Engineer: Which surface does this nanobody cover on its target, a DUF2442 domain-containing protein from Variovorax?

The target sequence is MDEKICFIYSRDRKHRLAIFRRASGAFGSVEEYHFTNDEAGLEGWASFAPRTSYYADLDVAKRESIFDVSWPVGDEGFVSAADLS

The starting nanobody is QVQLVESGGGLVRTGGSLRLSCAASGSISDDSVFKWYRQAPGLQREWIATISDGRRAKYASSVEGRFTGSRENEETVYLYLNNLEPEDTAVYYCEVVLVRSGRFYWGQGTQVTVSS

Predicted starting complex, target first:
């Protein structure tokens, strides 16, 4: 239902903020952290927080995401989800 | 190309006040958010304040109530440091993040030293 559309990463790459589009067409954001589990051979991104934010458009979602994070952003700026493989 | 210059740092006694300035030398044509960080000797850089274009600001708990940020225009922000304590001694940096791209620029920092 929700589709992640772009990310902004922390400089150390341990955090990112994902911007997603809801089925309603509104936008939201969620902070994710990178995890590894060497015993299980797993890695990925997870969040502790529910997806509660609603924004009318993408520029608003981006502004609020940048406002909310307390970590330095990485050199790439926003990265499109479509460009990740 | 945007360059940021912080100024206004200095030596003050405990309880004193300073006003830091951060000025962009290039054009900021888009929506942007300014942030303040500080770095004390031997410690990691610490976020302390974020200032939006609507005069909205938020602060780290360590400085809330004592520090106030304001934005004069698209290229200039201030950070008012009140009731300074020796633990506030650090190099203070500003950062601007351009909203659409997520590109950012840092200043060189300005030293604040608080004596007892």
């Amino acid at each position: 239902m929700d589709e992640k559309i772009c990310f902004i990463y922390s400089r150390d790459r341990k955090h990112r903020l994902a911007i997603f589009r809801r089925a309603s067409g509104a936008f939201g954001s969620v902070e994710e952290y990178h995890f590894t589990n060497d015993e299980a051979g797993l890695e990925g991104w997870a969040s502790f927080a529910p997806r509660t934010s609603y924004y009318a458009d993408l520029d608003v979602a981006k502004r609020e995401s940048i406002f909310d994070v307390s970590w330095p952003v990485g050199d790439e700026g926003f990265v499109s989800a479509a460009d990740l493989s | 190309q945007v360059q940021l210059v912080e100024s206004g740092g200095g030596l003050v006694r405990t309880g004193g006040s300073l006003r830091l300035s951060c000025a962009a030398s290039g054009s900021i044509s888009d929506d942007s958010v300014f942030k303040w960080y500080r770095q004390a000797p031997g410690l990691q850089r610490e976020w302390i304040a974020t200032i939006s274009d609507g005069r909205r600001a938020k602060y780290a708990s360590s400085v809330e109530g004592r520090f106030t940020g304001s934005r004069e225009n698209e290229e200039t922000v201030y950070l008012y440091l009140n009731n300074l304590e020796p633990e506030d001694t650090a190099v203070y940096y500003c950062e601007v993040v351009l909203v659409r791209s997520g590109r950012f620029y840092w200043g060189q920092g300005t030293q604040v030293t608080v004596s007892s």

Analyst: Mainly a helix and the loop after it. The target's helix carries charged D59, K62, R63, E64 and D68 around hydrophobic I66 and F67, and the loop runs from V69 through F78. Numbering is sequential along each chain, not an antibody scheme. Every structure and binding change here is computed, not measured.

Engineer: If S52V in the binder's CDR2 were the only difference from the start, would binding stay the same?

Analyst: No, it is predicted to decrease. S52 lies against the target's F67, and with valine there is no reliable pose. A branched side chain may crowd that ring. The start remains the running best.

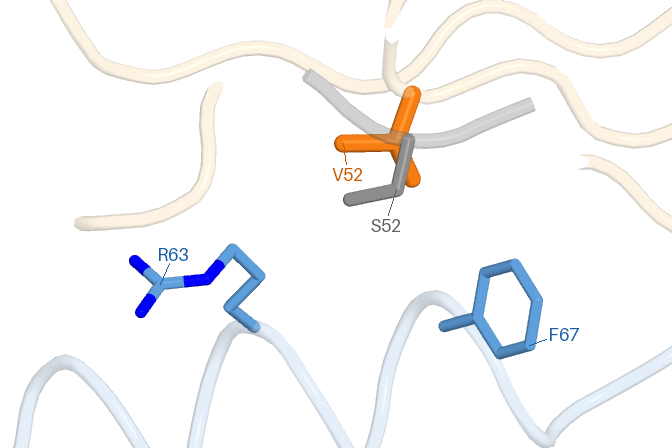
S52V near the target's R63 and F67, with the old side chain gray, the new one orange and target residues blue. Throughout, dashed lines are the polar contacts of just the one model drawn; the text goes by what most predictions agree on, which may be fewer bonds.

Engineer: With E95L, at the base of CDR3, would the binder hold more firmly?

Analyst: Yes, in the prediction. Both side chains only graze the target's V73, but leucine may spare the cost of tucking a charge beside it. CDR3 contacts also shift: G102 replaces S101 in a backbone hydrogen bond with the target's F78, and F104 reaches the target's I8. This candidate becomes the running best.

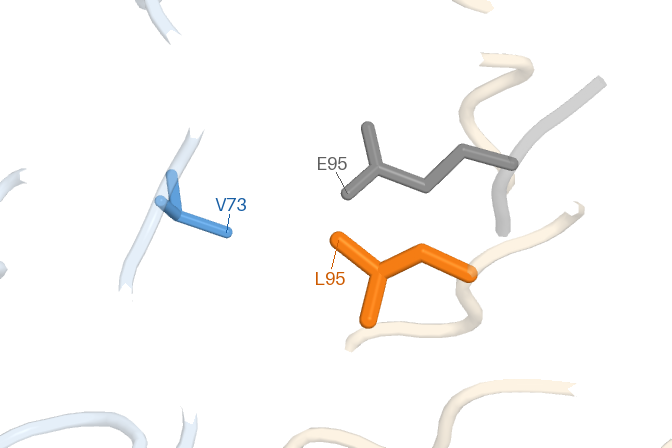
E95L beside the target's V73.

Engineer: What is the net effect of R55F in CDR2?

Analyst: Essentially none is predicted. Neither side chain keeps a lasting contact with the target, and the mutation is not kept.

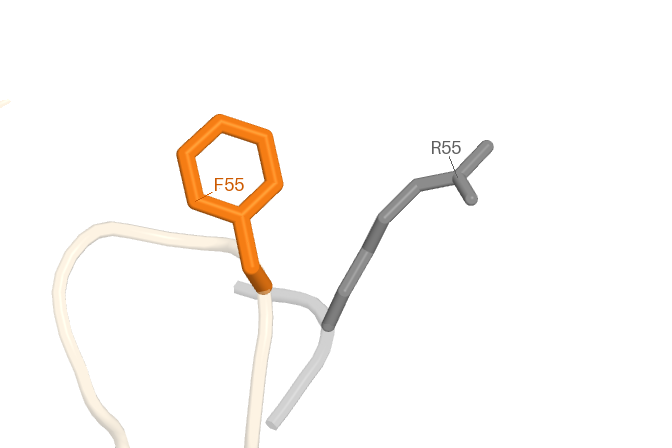
R55F, with no target residue close enough to draw.

Engineer: Do V33D in CDR1 and G102I and F104N in CDR3 raise, lower or preserve binding?

Analyst: They lower predicted binding sharply, leaving no trustworthy pose. In the running best, V33 meets the target's I66, G102 bonds to its F78, and F104 covers its I8, V73 and G77. Polar groups may suit the hydrophobic spots poorly, but no single mutation can be blamed.

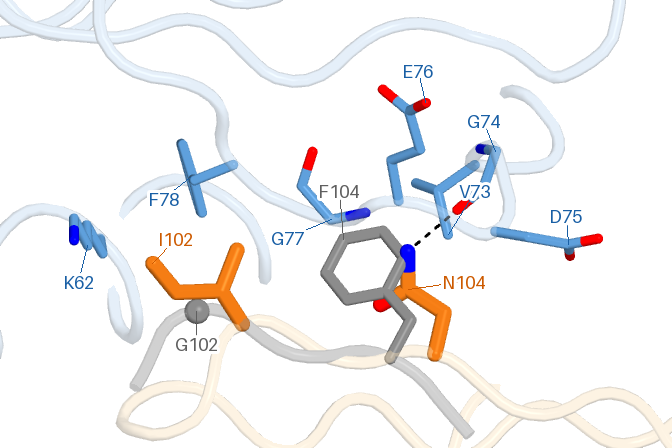
F104N and G102I with the target's K62 and V73 through F78.

Engineer: Is R100Y in CDR3 a gain, a loss or neutral?

Analyst: A predicted loss. R100 forms a salt bridge with the target's D59, while uncharged tyrosine finds no stable partner. New framework contacts with the target's P72 and V73 apparently do not compensate, so arginine stays.

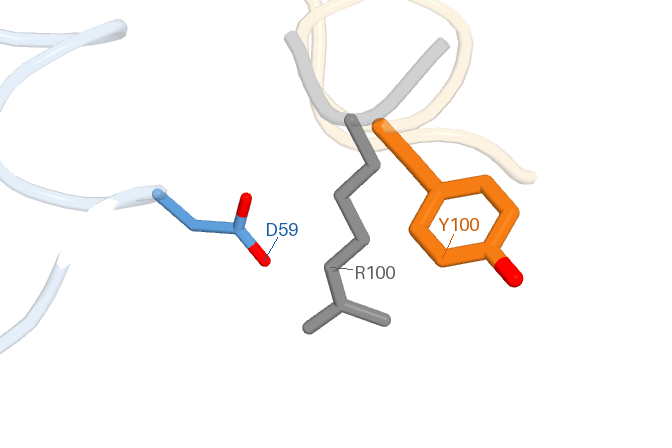
R100Y near the target's D59.

Engineer: What is the expected effect of R56Y in CDR2?

Analyst: It is expected to diminish binding greatly. R56 both leans on the target's F67 and forms a salt bridge with its E64. Tyrosine keeps only the F67 contact, which suggests that the charge matters.

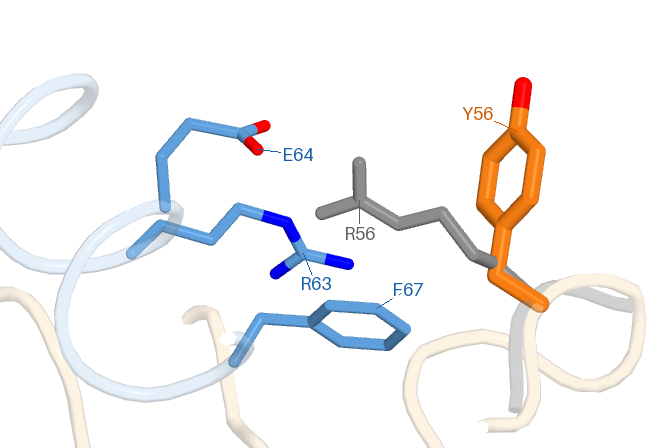
R56Y with the target's R63, E64 and F67.

Engineer: With T50R, S52N and K58W together in CDR2, would binding stay the same?

Analyst: No, it is predicted to fall steeply, with no dependable pose. All the original residues touch the target's F67, and K58 also hydrogen-bonds to the backbone of its D68. Larger side chains may overfill this space, though their effects cannot be separated.

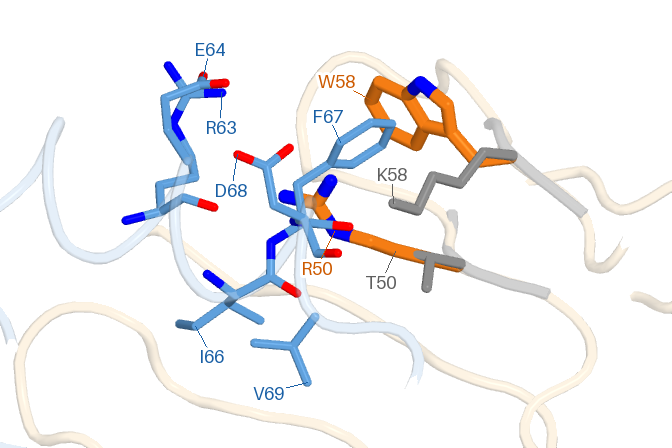
K58W and T50R laid onto the earlier pose, with the target's R63, E64 and I66 through V69.

Engineer: Would D31S in CDR1, with S52I and L95I, give a firmer hold?

Analyst: No, a far weaker one is predicted, and the pose is uncertain. Serine cannot replace D31's salt bridge with the target's R63, and isoleucine puts branching beside its F67, as S52V does. L95I reshapes a side chain that only skims the target's V73, and its share is unknown.

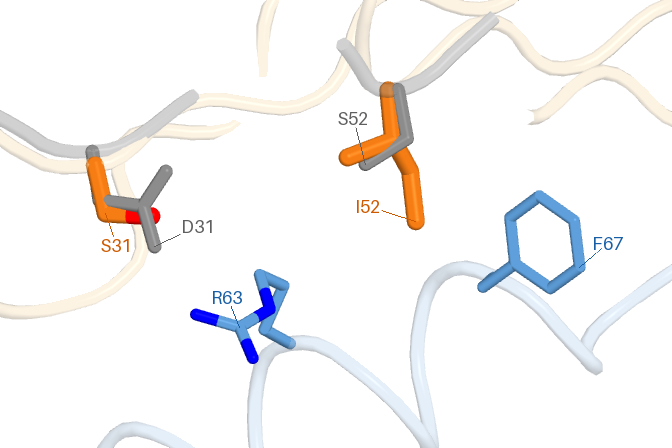
S52I and D31S with the target's R63 and F67.

Engineer: What is the net effect of V33I?

Analyst: About none, as modelled. Valine touches the target's I66, and isoleucine also reaches its R63 and F67. The wider contact brings no clear benefit, so valine stays.

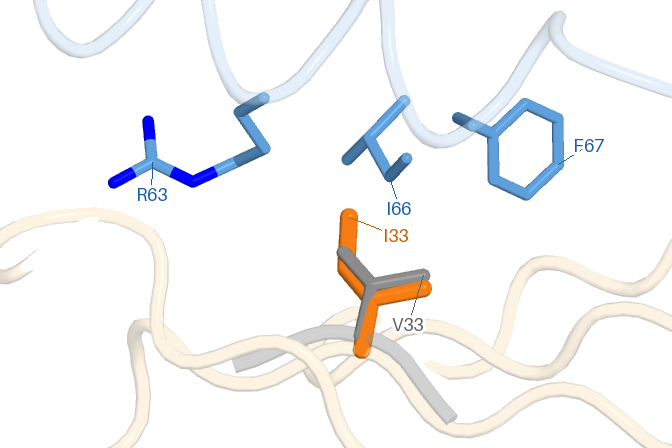
V33I with the target's R63, I66 and F67.

Engineer: Does F104Y raise, lower or preserve binding?

Analyst: It lowers predicted binding. The ring still meets the target's V73 and G77 but trades its I8 for G74. The added hydroxyl may be awkward to accommodate there.

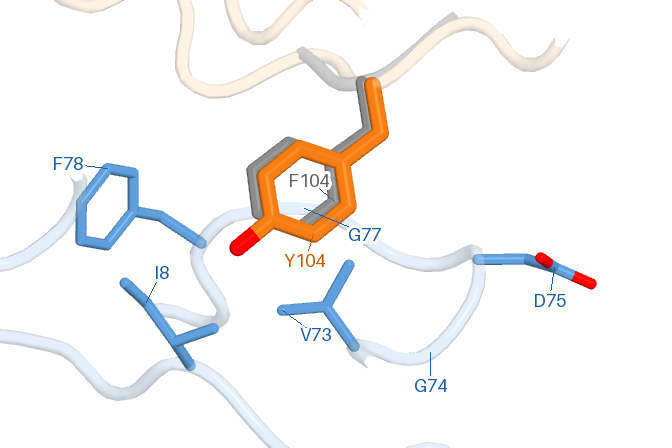
F104Y with the target's I8, V73, G74, D75, G77 and F78.

Engineer: Are D31R, V33W and F104Y together a gain, a loss or neutral?

Analyst: A large predicted loss, without a credible pose. D31R turns the salt bridge with the target's R63 into a possible repulsion, V33W adds bulk at its I66, and F104Y is already unfavorable alone. Any of them could contribute.

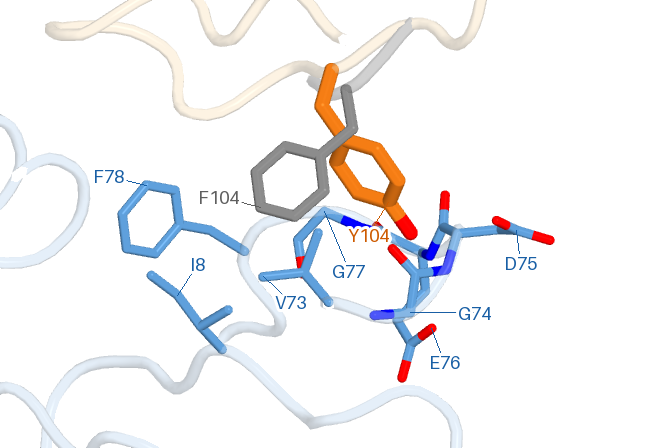
F104Y laid onto the earlier pose, with the target's I8 and V73 through F78.

Engineer: What is the expected effect of V99I in CDR3?

Analyst: It is expected to enhance binding. Isoleucine keeps valine's contacts with the target's D59, K62 and R63 and adds a backbone hydrogen bond to K62, while the binder's F104 reaches F78. The extra carbon may seat CDR3 better against the helix. V99I joins E95L in the running best.

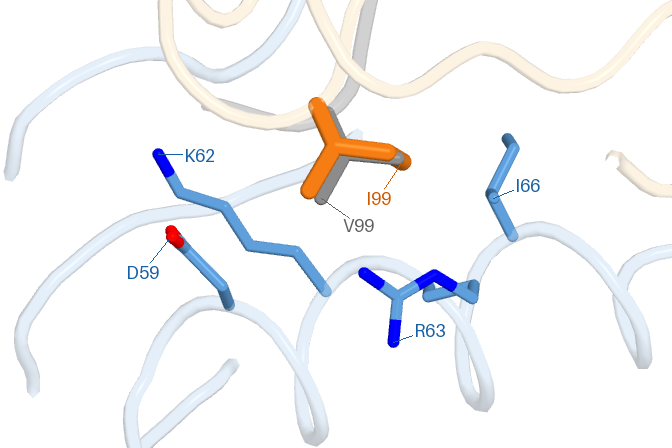
V99I with the target's D59, K62, R63 and I66.

Engineer: If R55F were the only difference from this new running best, would binding stay the same?

Analyst: Yes, roughly, in the prediction. The position again stays clear of the target, so the running best is unchanged.

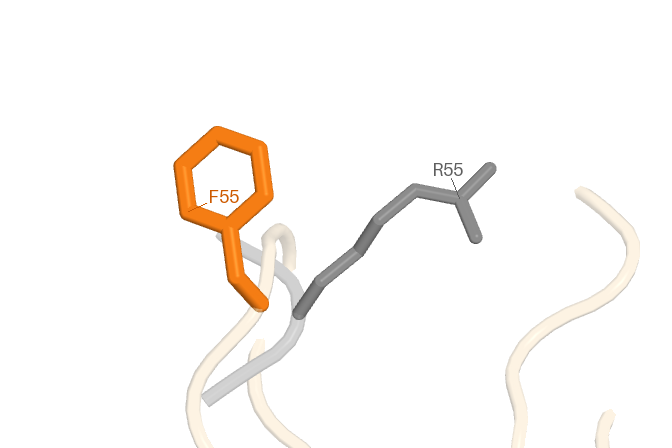
R55F, with no target residue within drawing range.

Engineer: Would R55F combined with V97I and F104A in CDR3 hold more firmly?

Analyst: Yes, a firmer hold is predicted. Isoleucine keeps valine's contacts with the target's I66 and F78 and adds V73, whereas alanine gives up the ring's packing and only brushes the loop. The binder's L95 settles against V73, and its K58 gains a salt bridge with the target's D68. Removing the ring may let the neighbors close in, but neither CDR3 mutation is isolated, and F55 still makes no lasting contact. All three are carried forward.

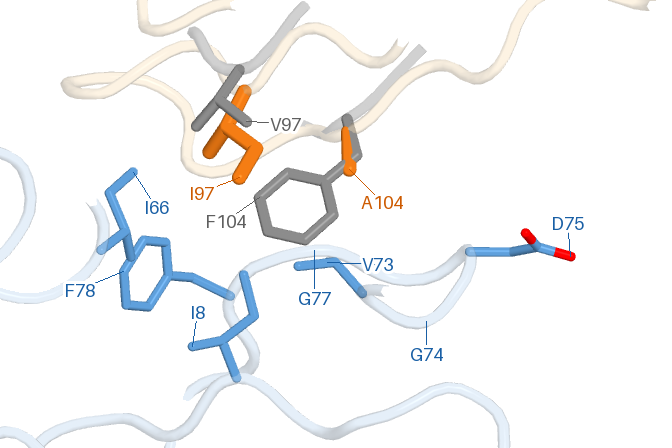
F104A and V97I with the target's I8, I66, V73, G74, D75, G77 and F78.

Engineer: What is the net effect of D31N, K58L and A104K?

Analyst: A large predicted loss, with no reliable pose. D31N and K58L remove the charges that pair with the target's R63 and D68, while A104K puts a long charged chain beside its loop. The lost salt bridges are plausible causes, though unproven.

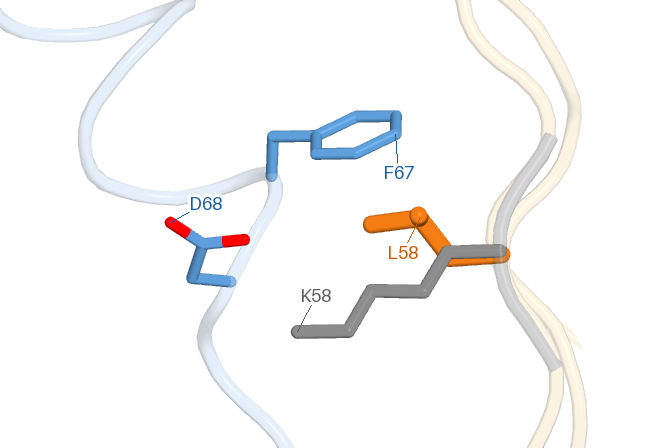
K58L laid onto the earlier pose, with the target's F67 and D68.

Engineer: Do K35L in CDR1, D53Q in CDR2 and G102Y raise, lower or preserve binding?

Analyst: They lower predicted binding greatly. Leucine touches the target's I66 but loses K35's hydrogen bonds to the backbone of I66 and V69. Glutamine drops D53's faint contact with the target's R63. Tyrosine meets the target's C6, F78, V79 and S80, but G102's backbone bond to F78 goes, as does K58's salt bridge. New packing seems a poor trade for these polar links, whichever mutation matters most.

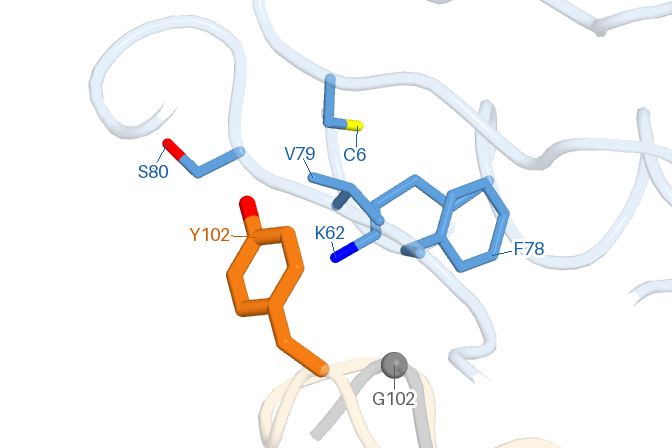
G102Y with the target's C6, K62, F78, V79 and S80.

Engineer: Is A57M in CDR2 a gain, a loss or neutral?

Analyst: Neutral in the prediction. Methionine, like alanine, only grazes the target's F67, so it is not kept.

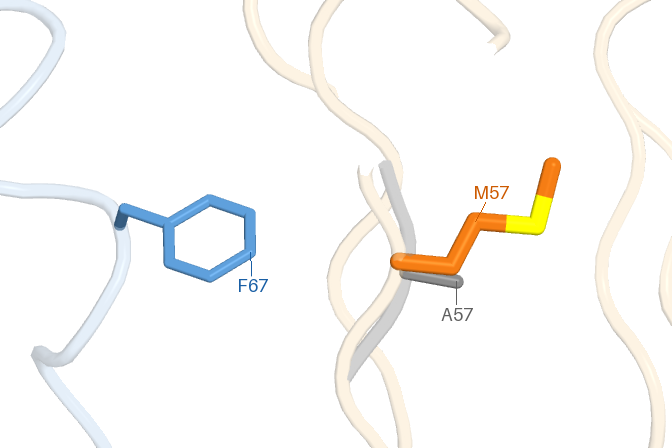
A57M near the target's F67.

Engineer: What is the expected effect of K35V, S52F and R56A?

Analyst: They are expected to diminish binding severely, and no pose is convincing. Valine lacks K35's hydrogen-bonding amine, phenylalanine may crowd the target's F67, and alanine cannot make R56's salt bridge with the target's E64. Their individual shares are unresolved.

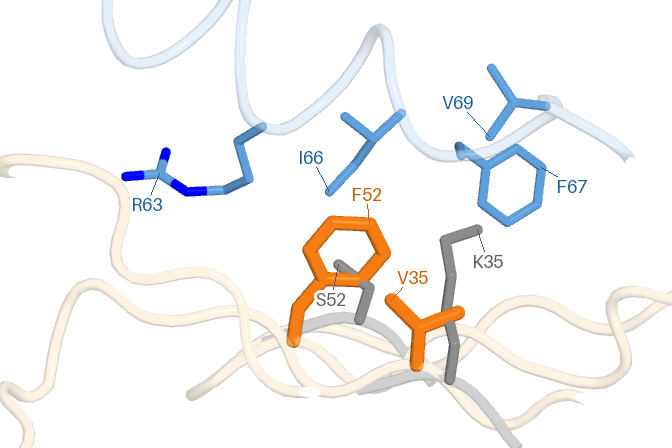
S52F and K35V with the target's R63, I66, F67 and V69.

Engineer: If I99W were the only difference from the running best, would binding stay the same?

Analyst: No, it is predicted to decrease. Tryptophan still touches the target's D59, K62, R63 and I66, but the backbone bond to K62 passes to the binder's R100. Despite new hydrogen bonds elsewhere, D31 loses its salt bridge, and L95 and I97 lose packing against the target's loop. The large ring probably displaces its neighbors, so isoleucine stays.

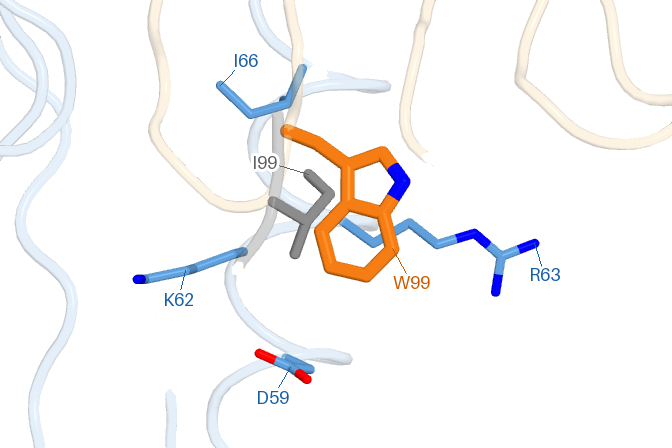
I99W with the target's D59, K62, R63 and I66.

Engineer: Which design is best overall?

Analyst: The one carrying R55F, E95L, V97I, V99I and F104A. It is predicted to bind far better than the start, with a confidently modelled interface.

Its sequence is QVQLVESGGGLVRTGGSLRLSCAASGSISDDSVFKWYRQAPGLQREWIATISDGFRAKYASSVEGRFTGSRENEETVYLYLNNLEPEDTAVYYCLVILIRSGRAYWGQGTQVTVSS

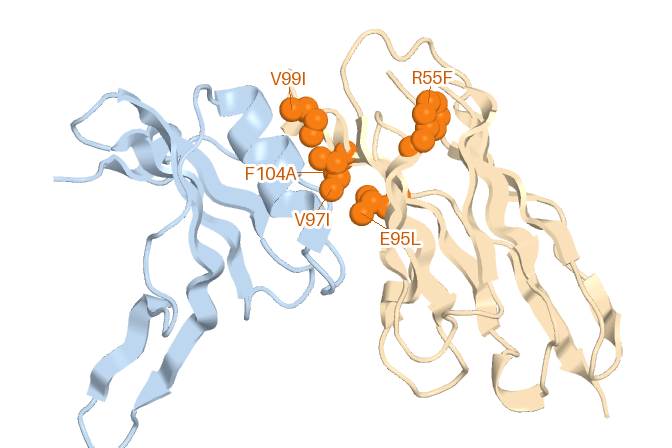
The whole final complex, with the target pale blue, the binder pale orange and side chains that differ from the start as orange spheres.

Engineer: What does this target want from a binder?

Analyst: The predictions favor charged partners along the helix: the binder's D31 for R63, R56 for E64, K58 for D68 and R100 for D59. The arginines have the clearest support, since replacing either alone with tyrosine hurts. The binder's K35 and G102 supply hydrogen bonds to the target's backbone.

Medium aliphatic side chains suit the rest: the binder's L95, I97 and I99, with valine or isoleucine at 33, cover the target's I66, V73 and F78. Framework residues Y37, W47 and W106 line the target's loop. Binder position 104 accepts alanine, at least alongside I97 and F55, while 55 and 57 tolerate the substitutions tried.

The predictions favor keeping small S52 beside the target's F67, and avoiding tryptophan at 99, tyrosine at 104 and the exchange of salt bridges or backbone hydrogen bonds for bulk.